# Editing a nanobody against a plant glutaredoxin domain

A glutamine sits on a strand of the target, a glutaredoxin domain-containing protein from malvids, offering a polar amide next to a leucine and an isoleucine. Helices and short loops complete the site. No experiment stands behind these structures or outcomes; all are computational predictions.

Target sequence: MEKISKLLEDKPVVIFSMTSCCMSHTIKSLISGYGANPTVYELDEMSNGSEIERALVELGCNPTVPAVFIGQQLIGGANQLMSLQVRNQLGSVLRRAGAIWI

Starting nanobody: QVQLQESGGGLVQAGGSLRLSCAASRSISRISYMNWYRQPPGMQRELVATINQVGFTNYADSVKGRFTISRDRARNTVYLQMNSLKPEDTGVYYCNAQNPPYGADDTENYWGQGTQVTVSS

This is the structural model for those sequences.
Amino acid sequence: MEKISKLLEDKPVVIFSMTSCCMSHTIKSLISGYGANPTVYELDEMSNGSEIERALVELGCNPTVPAVFIGQQLIGGANQLMSLQVRNQLGSVLRRAGAIWI
Amino acid sequence: QVQLQESGGGLVQAGGSLRLSCAASRSISRISYMNWYRQPPGMQRELVATINQVGFTNYADSVKGRFTISRDRARNTVYLQMNSLKPEDTGVYYCNAQNPPYGADDTENYWGQGTQVTVSS
């Protein structure tokens, strides 16, 4: 958990991903469309990527990636993020986290 | 279904310290927030401290710098270290487990029975 919390420090939006994950690109594009600047960690390019994957599984991420954090809070994967979008709640969540200012 | 049991309350002199414990009946790793609330005599319950799933914390202004929330994942236990206690900290302290406001199953709230903290002057 300390590895994940350090990666989240001072970053309003963090996405854990793999370079082969198509859904991660969709999620990054959606969030960027609100004017946010998500930080993406590609776990398959990180030396400690397997340690982070195990930590994400412990947090309840299934599938492990994409895993989206907004305001240092785990939102979940693609389904949870799209649920917020459909409910018109994603913008307010991003704003509350300081990821956007309008 | 999570059962929570607080302990560590008692009578203490102003300026003293107490550590509250909250034991959970199952793993707390997937619970979005573990919180401490307090209810002063004759008043409404108020949030004191919160710790999220990855360890980020927040505190009420009235306790900031004096109280520390922490957890032990292996023991499924959350703690509230209370230092420099004041008479106004007197109340019943409740542990609360809250799953997130997001997603289909986001309304889970579990409460302990509370532990009395009394700070004498």
């Amino acid at each position: 958990m300390e590895k994940i919390s350090k990666l989240l420090e001072d970053k309003p939006v963090v996405i854990f991903s793999m370079t082969s994950c198509c859904m991660s690109h969709t999620i990054k594009s959606l969030i960027s469309g609100y004017g946010a600047n998500p930080t993406v960690y590609e776990l398959d390019e990180m030396s400690n990527g397997s340690e982070i994957e195990r930590a994400l599984v412990e947090l309840g991420c299934n599938p492990t990636v994409p895993a989206v954090f907004i305001g240092q809070q785990l939102i979940g994967g693609a389904n949870q993020l799209m649920s917020l979008q459909v409910r018109n709640q994603l913008g307010s969540v991003l704003r509350r986290a300081g990821a956007i200012w309008i | 279904q999570v059962q929570l049991q607080e302990s560590g309350g008692g009578l203490v002199q102003a300026g003293g310290s107490l550590r509250l414990s909250c034991a959970a009946s199952r793993s707390i790793s997937r619970i979005s927030y573990m919180n401490w609330y307090r209810q002063p005599p004759g008043m409404q319950r108020e949030l004191v401290a919160t710790i999220n799933q990855v360890g980020f914390t927040n505190y009420a202004d009235s306790v900031k710098g004096r109280f520390t929330i922490s957890r032990d994942r292996a023991r499924n236990t959350v703690y509230l270290q209370m230092n420099s206690l004041k008479p106004e900290d007197t109340g019943v302290y409740y542990c609360n487990a809250q799953n997130p406001p997001y997603g289909a199953d986001d309304t889970e709230n579990y409460w302990g029975q509370g532990t009395q903290v009394t700070v004498s002057s």

Numbering runs sequentially along each chain rather than following an antibody scheme. That glutamine is the target's Gln73. At the start, the binder's CDR1 lies by target Gly60 and Gln73, its CDR2 covers the first helix, Leu59, Phe69 and Gln72, and its CDR3 reaches toward Ile75, Leu84 and Val93. Every edit is to the binder, and the starting design is the first running best.

## 1. R30Q+A104T

The R30Q+A104T variant is predicted to bind more strongly. In CDR1, Arg30 rests against target Gly60 alone, while the shorter, neutral Gln30 also meets Leu59. In CDR3, Ala104 has no lasting contact and Thr104 grazes target Arg87. Either small gain could be responsible. Both edits enter the running best.

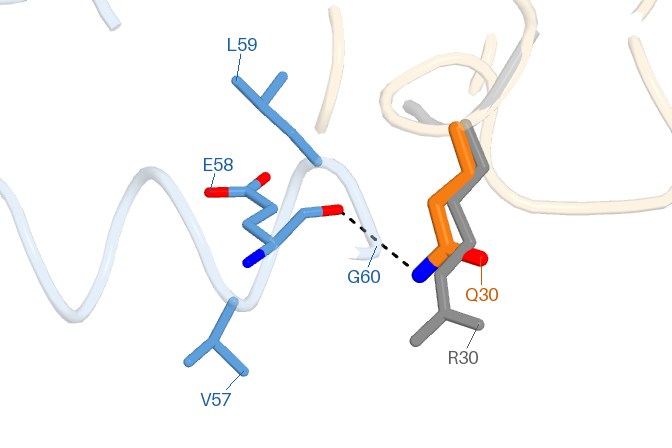
R30Q beside target Glu58, Leu59 and Gly60, with the old side chain gray, the new one orange and the target's residues blue. Throughout, dashed lines are the polar contacts of just the one model drawn; the text counts only contacts that most of the models share.

## 2. Y102R+T104R

Per the model, Y102R+T104R probably lowers affinity for the target. The binder's Tyr102 covers target Ile75, Leu84 and Val93 and hydrogen-bonds to Arg96. Arg102 only skims Leu74, Ile75 and Gln80, and Arg104 still just grazes target Arg87. Two new positive charges plausibly suit this hydrophobic, arginine-bordered patch poorly. Both edits are dropped.

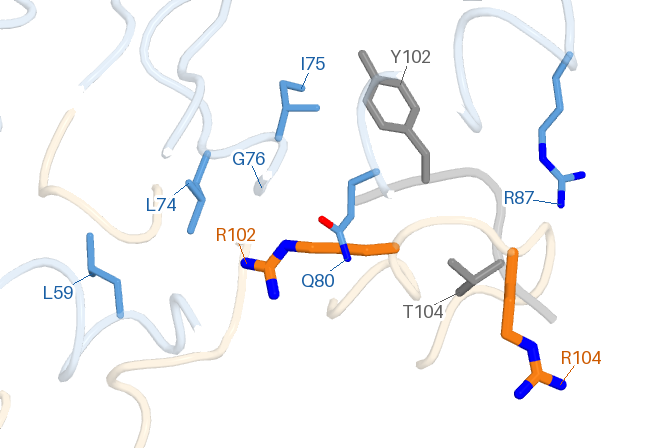
Y102R+T104R near target Leu74, Ile75, Gln80 and Arg87, with the old binder laid onto the new pose.

## 3. Q30K+Y102V

Set Q30K+Y102V against the running best, and the variant is predicted to bind more weakly. Lys30 keeps target Gly60 but loses Leu59. Val102 holds only target Ile75, giving up Leu84, Val93 and the bond to Arg96. Both positions shed contacts, so the cost cannot be assigned to one. Neither edit stays.

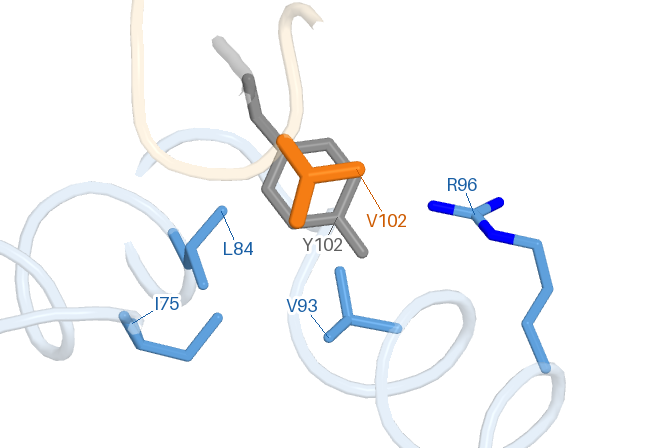
Y102V with target Ile75, Leu84, Val93 and Arg96.

## 4. V54I

The V54I variant is expected to bind less strongly. Val54, in CDR2, sits against target Leu59 and Phe69. Ile54 keeps both and adds Ile4, Ser5 and Leu8 on the first helix, but the binder's Phe56 loses target Glu9. The extra carbon may crowd a snug space and displace that neighbour, so touching more residues need not help. Valine stays.

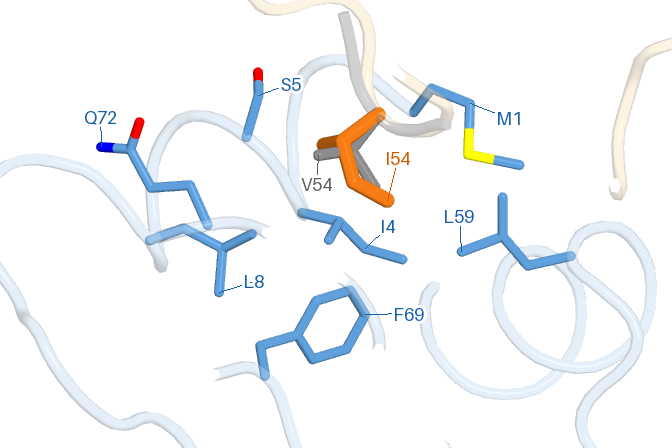
V54I among target Ile4, Ser5, Leu8, Leu59 and Phe69.

## 5. Q30I+V54G

Per the model, Q30I+V54G probably cuts affinity sharply. The variant has no reliable docked position, so its contacts cannot be read. Glycine removes the side chain that meets target Leu59 and Phe69, which could leave a hydrophobic gap, though replacing the binder's Gln30 with a branched isoleucine may also matter. Both edits are discarded.

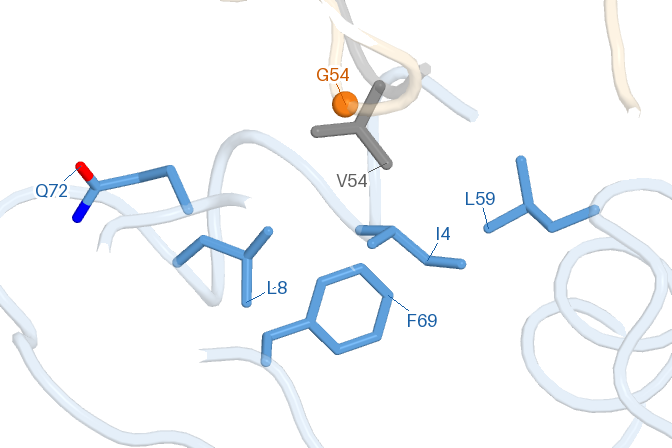
V54G near target Leu8, Leu59 and Phe69, with the variant laid onto the earlier design's pose.

## 6. Y102S

Between Y102S and the running best, the variant is the weaker predicted binder. Ser102 touches target Gln80 in place of the tyrosine's Ile75, Leu84, Val93 and Arg96. Elsewhere, the binder's Tyr33 gains a hydrogen bond to target Gln73 and Val54 reaches Ile4. These gains apparently cannot repay uncovering the hydrophobic patch. Tyr102 remains.

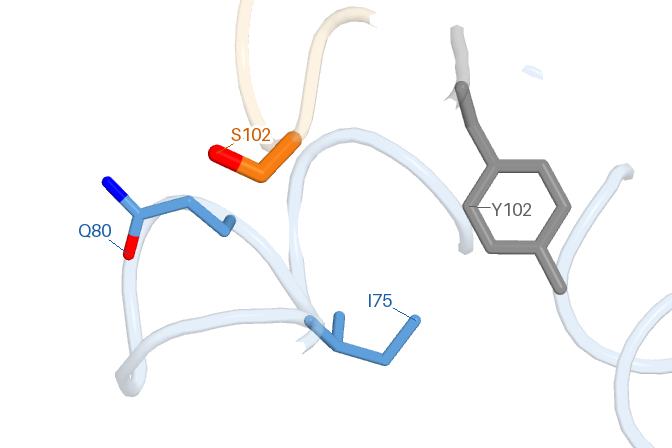
Y102S near target Ile75 and Gln80, with the old binder laid onto the new pose.

## 7. F56W

The F56W variant is predicted to bind much less strongly. The binder's Phe56, in CDR2, lies across target Ser5, Leu8, Glu9 and Gln72. With tryptophan there, the model cannot place the binder with confidence. This single edit keeps the side chain aromatic, so the likely trouble is the size or shape of the double ring. Phenylalanine stays.

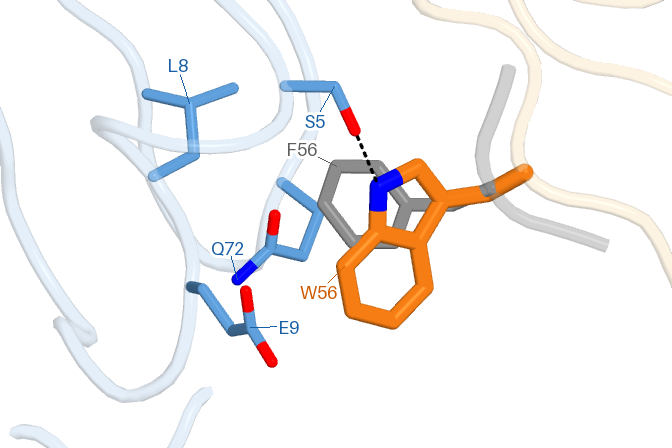
F56W with target Ser5, Leu8, Glu9 and Gln72.

## 8. S29N+P100G+Y102T

Per the model, S29N+P100G+Y102T probably boosts affinity greatly. Ser29 only brushes target Glu58 and Leu59, whereas Asn29 rests on Met1. Pro100 has no stable contact, but Gly100 hydrogen-bonds through its backbone to target Gln73. Thr102 trades the tyrosine's packing for backbone bonds to Gln73 and Arg96, plus a side-chain bond to Gln73.

The binder's Pro101 now covers target Ile75 and Leu84, and Val54 reaches Ile4. Glycine's flexibility may let CDR3 resettle so that proline takes over the hydrophobic role, which would explain why losing tyrosine is tolerated here. No edit is isolated, and all three are carried forward.

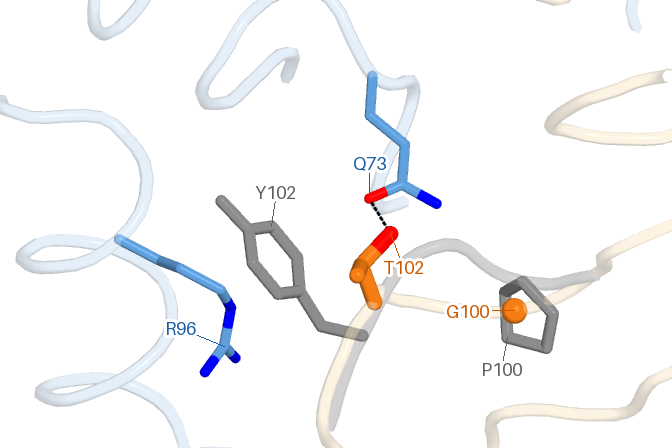
Y102T+P100G with target Gln73 and Arg96, with the old binder laid onto the new pose.

## 9. G103P+D106W

Compared with the new running best, G103P+D106W is expected to bind more weakly. Gly103 hardly reaches target Arg96, while Pro103 presses on Gln73, Ile75 and Val93. Trp106 gives up aspartate's salt bridge with target Arg87 and only grazes Gln73.

The binder's Thr102 picks up target Leu84, but Gly100 loses its bond to Gln73 and Pro101 leaves Ile75 and Leu84. A stiffened loop, the lost charge pair or both could be the cause. The edits are dropped.

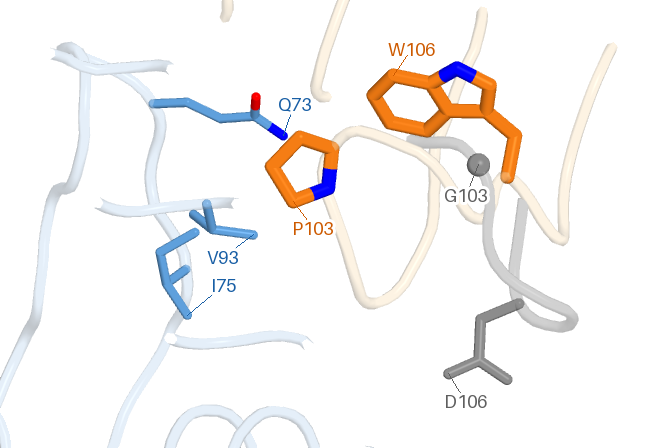
G103P+D106W near target Gln73, Ile75 and Val93, with the old binder laid onto the new pose.

## 10. S32P+T104N

The S32P+T104N variant is computed to bind far less strongly. In the running best, Ser32 of CDR1 touches and hydrogen-bonds to target Gln73, and Thr104 now lies on Leu84 and Gln89. Neither replacement keeps a lasting contact. The binder's Tyr33 gains a bond to Gln73, but Gly100 and Pro101 lose their hold again. Proline cannot donate a hydrogen bond and asparagine lacks threonine's methyl, so either may contribute. Neither is kept.

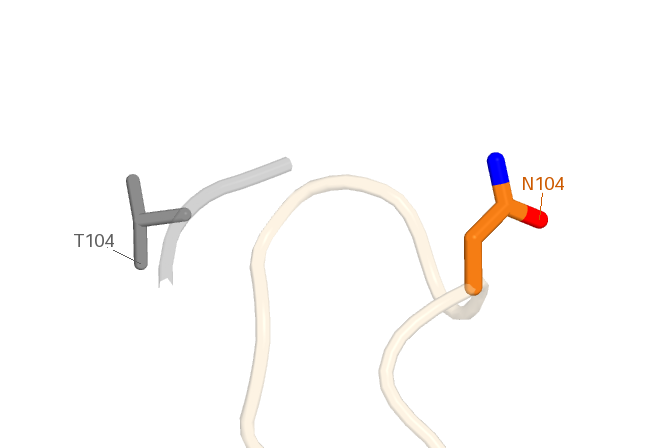
T104N with the old binder laid onto the new pose and no target residue close enough to draw.

## 11. S32H

Per the model, S32H probably raises affinity. His32 exchanges serine's contacts with target Gln73 for a hydrogen bond to the backbone of Leu74, which the longer side chain presumably reaches more easily.

Around it, the binder's Tyr33 switches from packing to hydrogen bonding with target Gln73, Pro101 gains Gln73 but loses Leu84, and Gly100 loses its bond. The net effect belongs to this one edit, and His32 joins the running best.

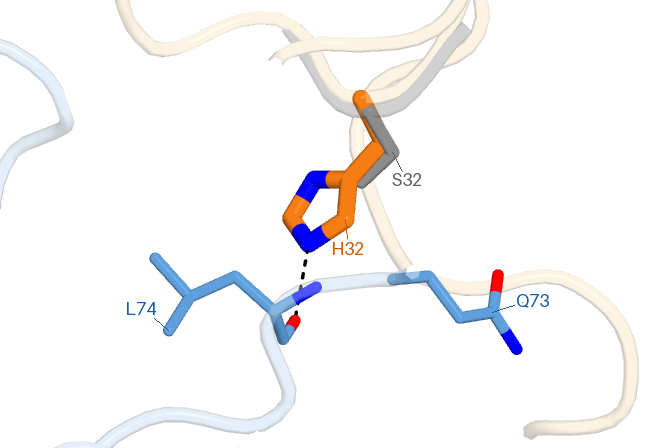
S32H with target Gln73 and Leu74.

## 12. N29V+N52L

Against the running best, N29V+N52L is predicted to bind far more weakly. Asn29, now only brushing target Glu58 and Leu59, becomes a valine that rests on Met1 and Glu58. In CDR2, Asn52 hydrogen-bonds to the backbone of target Gln72, which a leucine side chain cannot do, and Leu52 scarcely touches it.

Nearby contacts shuffle: the binder's Gln30 bonds to the backbone of target Glu58, while its framework Arg73 leaves Met1. The lost Asn52 bond is a plausible cause, though untested alone. Both edits are discarded.

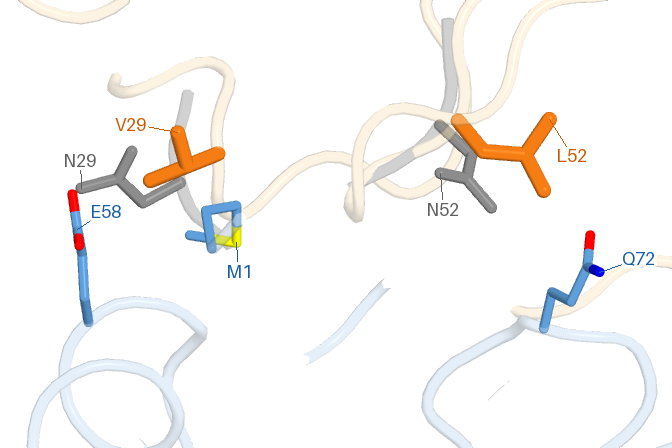
N29V+N52L with target Met1, Glu58 and Gln72.

## 13. N29Y+V54S+D105Y

The N29Y+V54S+D105Y variant is expected to bind much less strongly, and no trustworthy pose emerges. Tyr29 adds bulk at a lightly touching position. Ser54 puts a hydroxyl where valine meets target Ile4, Ser5 and Phe69. Tyr105 replaces a CDR3 aspartate that bonds to target Gln89 through both backbone and side chain. The result fits a need for valine at 54 without proving it. All three edits are dropped.

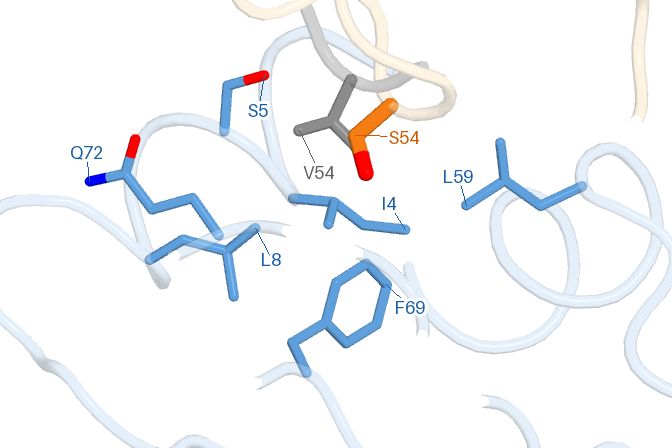
V54S among target Ile4, Ser5, Leu8, Leu59 and Phe69.

## 14. T102D+T104L+D105Y

Per the model, T102D+T104L+D105Y probably reduces affinity. Asp102 keeps the backbone bond to target Gln73 and adds one to Arg96, while Leu104 extends from Leu84 to Gln89. Tyr105 still leans on Gln89 but loses both of aspartate's hydrogen bonds, and the binder's Pro101 slips off Gln73. Those losses may outweigh the gains. The running best is unchanged.

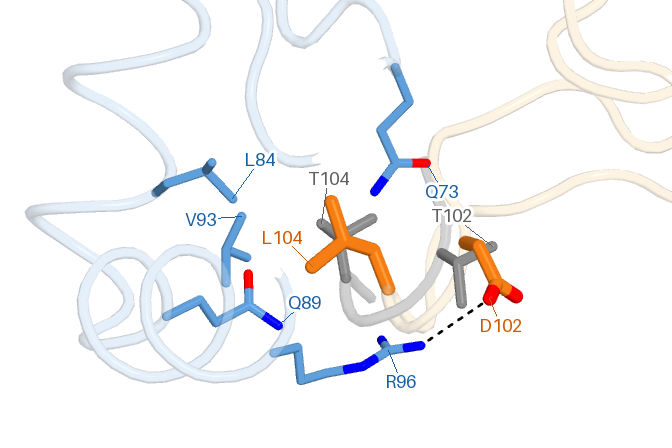
T104L+T102D with target Gln73, Leu84, Gln89 and Arg96.

## 15. G103F+D105E

Next to the running best, G103F+D105E is the weaker predicted binder. Phe103 lies on target Val93 and Arg96, which glycine only skims. Glu105 keeps the negative charge yet barely reaches target Gln89, and the binder's Thr104 and Pro101 lose Leu84 and Gln73 respectively. Aspartate's shorter length may matter, or the new ring may shift the loop. Neither edit stays.

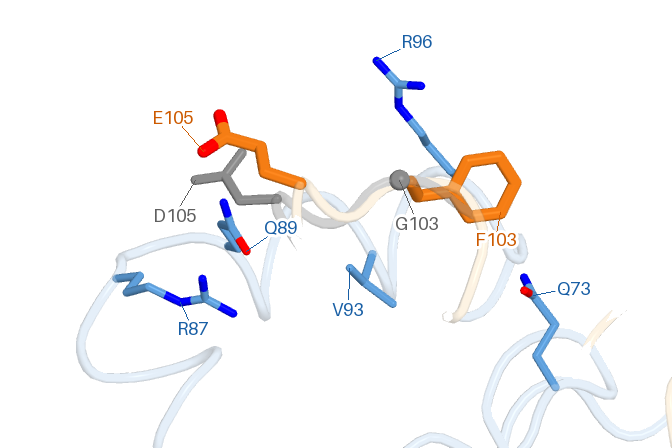
G103F+D105E with target Gln89, Val93 and Arg96.

## 16. F56V+T102R+T104N

The F56V+T102R+T104N variant is predicted to bind far less strongly. Val56 retains target Gln72 but no longer reaches Ser5, Leu8 or Glu9. Arg102 preserves the backbone bond to Gln73, and Asn104 swaps packing on Leu84 for a hydrogen bond to Arg87. Reduced hydrophobic cover at both ends of the site is a likely explanation. All three edits are discarded.

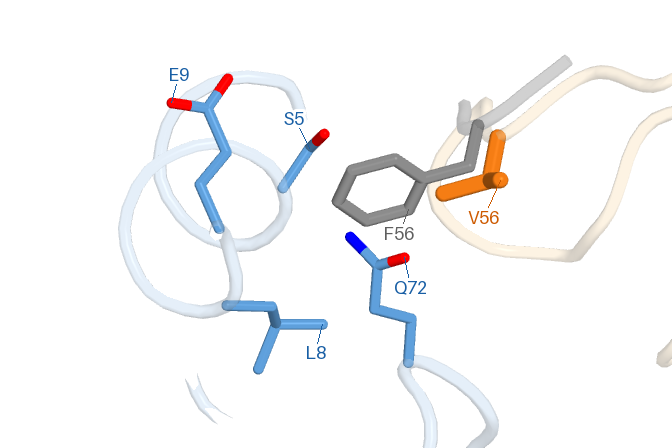
F56V with target Ser5, Leu8, Glu9 and Gln72.

## 17. Q53L+P101Y

Per the model, Q53L+P101Y probably lowers affinity steeply. Leu53, in CDR2, touches target Leu59 and Leu74 but forfeits glutamine's bond to the Leu59 backbone. Tyr101 stays on target Ile75 and bonds to its backbone, while leaving Gln73.

The binder's His32 also loses its bond to Leu74, Val54 loses Ile4 and Thr104 loses Leu84. Losses across all three loops suggest a disturbed overall fit. Both edits are dropped.

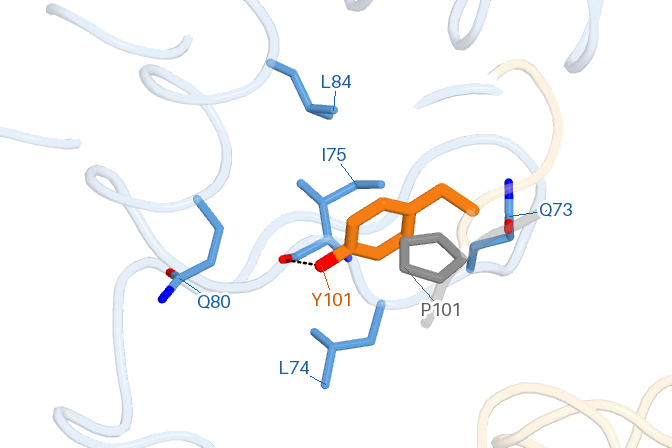
P101Y with target Gln73, Leu74, Ile75 and Leu84.

## 18. N99D

The N99D variant and the running best are predicted to bind about equally. Neither asparagine nor aspartate at this CDR3 position makes a persistent target contact. The binder's Asp105 gains a salt bridge with target Arg87, without evident benefit. The edit is not adopted.

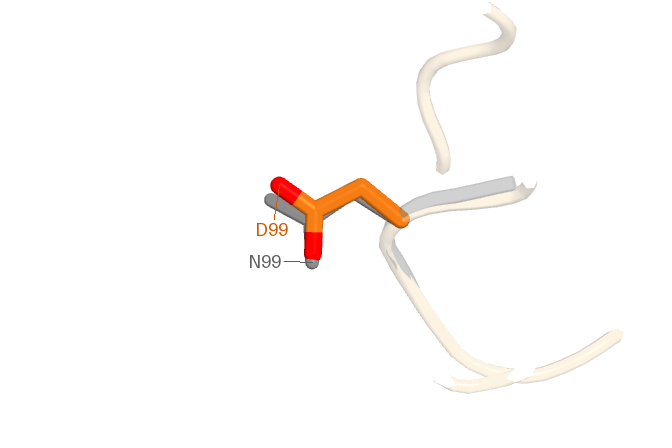
N99D, with no target residue close enough to draw.

## 19. N99D+T107V

The N99D+T107V variant is expected to bind more strongly. Neither position holds the target before or after, so contacts do not explain the gain. Since N99D alone changes little, T107V is implicated, either alone or together with Asp99, perhaps through the shape of CDR3. Both edits are kept.

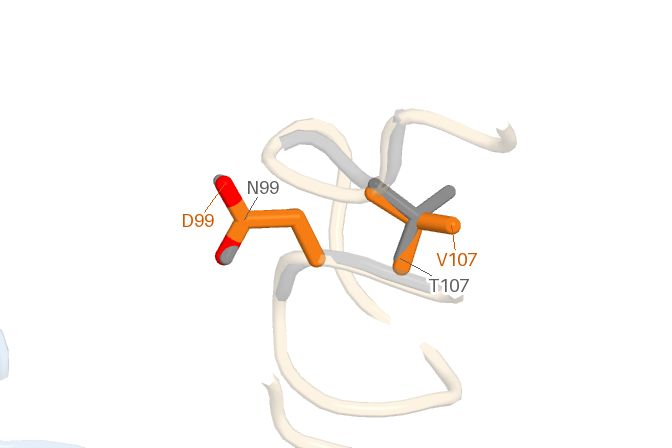
N99D+T107V, with no target residue close enough to draw.

## What this target wants

The overall best is variant 19, which carries S29N+R30Q+S32H+N99D+P100G+Y102T+A104T+T107V. It is predicted to bind far more strongly than the start, with a confidently modelled interface.

Final sequence: QVQLQESGGGLVQAGGSLRLSCAASRSINQIHYMNWYRQPPGMQRELVATINQVGFTNYADSVKGRFTISRDRARNTVYLQMNSLKPEDTGVYYCNAQDGPTGTDDVENYWGQGTQVTVSS

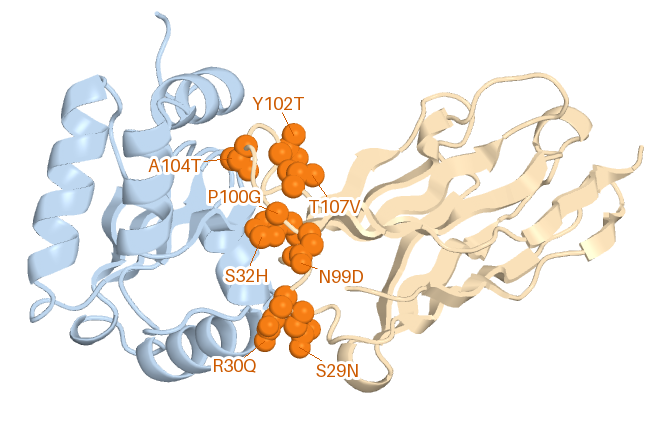
The whole final complex, with the target pale blue, the binder pale orange and the side chains that differ from the start as orange spheres.

The predictions favor closely sized hydrophobic side chains in CDR2: Val54 against target Ile4, Ser5 and Phe69, and Phe56 across Ser5, Leu8, Glu9 and Gln72. Enlarging either one alone lowers predicted affinity, and variants that shrink them, alongside other edits, also fare badly.

They also favor polar side chains that reach the target's backbone: the binder's His32 to Leu74, Asn52 to Gln72 and Gln53 to Leu59. Only histidine's benefit is isolated. Nearby, the binder's Gln30 rests on target Leu59 and Gly60, and its Tyr33 bonds to target Gln73.

In CDR3, the predictions favor Gly100, Pro101 and Thr102 as a set, with the proline on target Ile75 and the threonine's backbone bonded to Gln73. Beyond them, the binder's Thr104 covers target Leu84, Asp105 bonds to Gln89 and Asp106 pairs with Arg87. Val107 with Asp99 is favored despite making no steady contact.

The modelled results argue against removing Tyr102 with nothing else to cover the hydrophobic patch, and against combinations that put arginine at 102, a ring at 103 or asparagine at 104. Above all, they discourage trading established hydrogen bonds or salt bridges for extra bulk.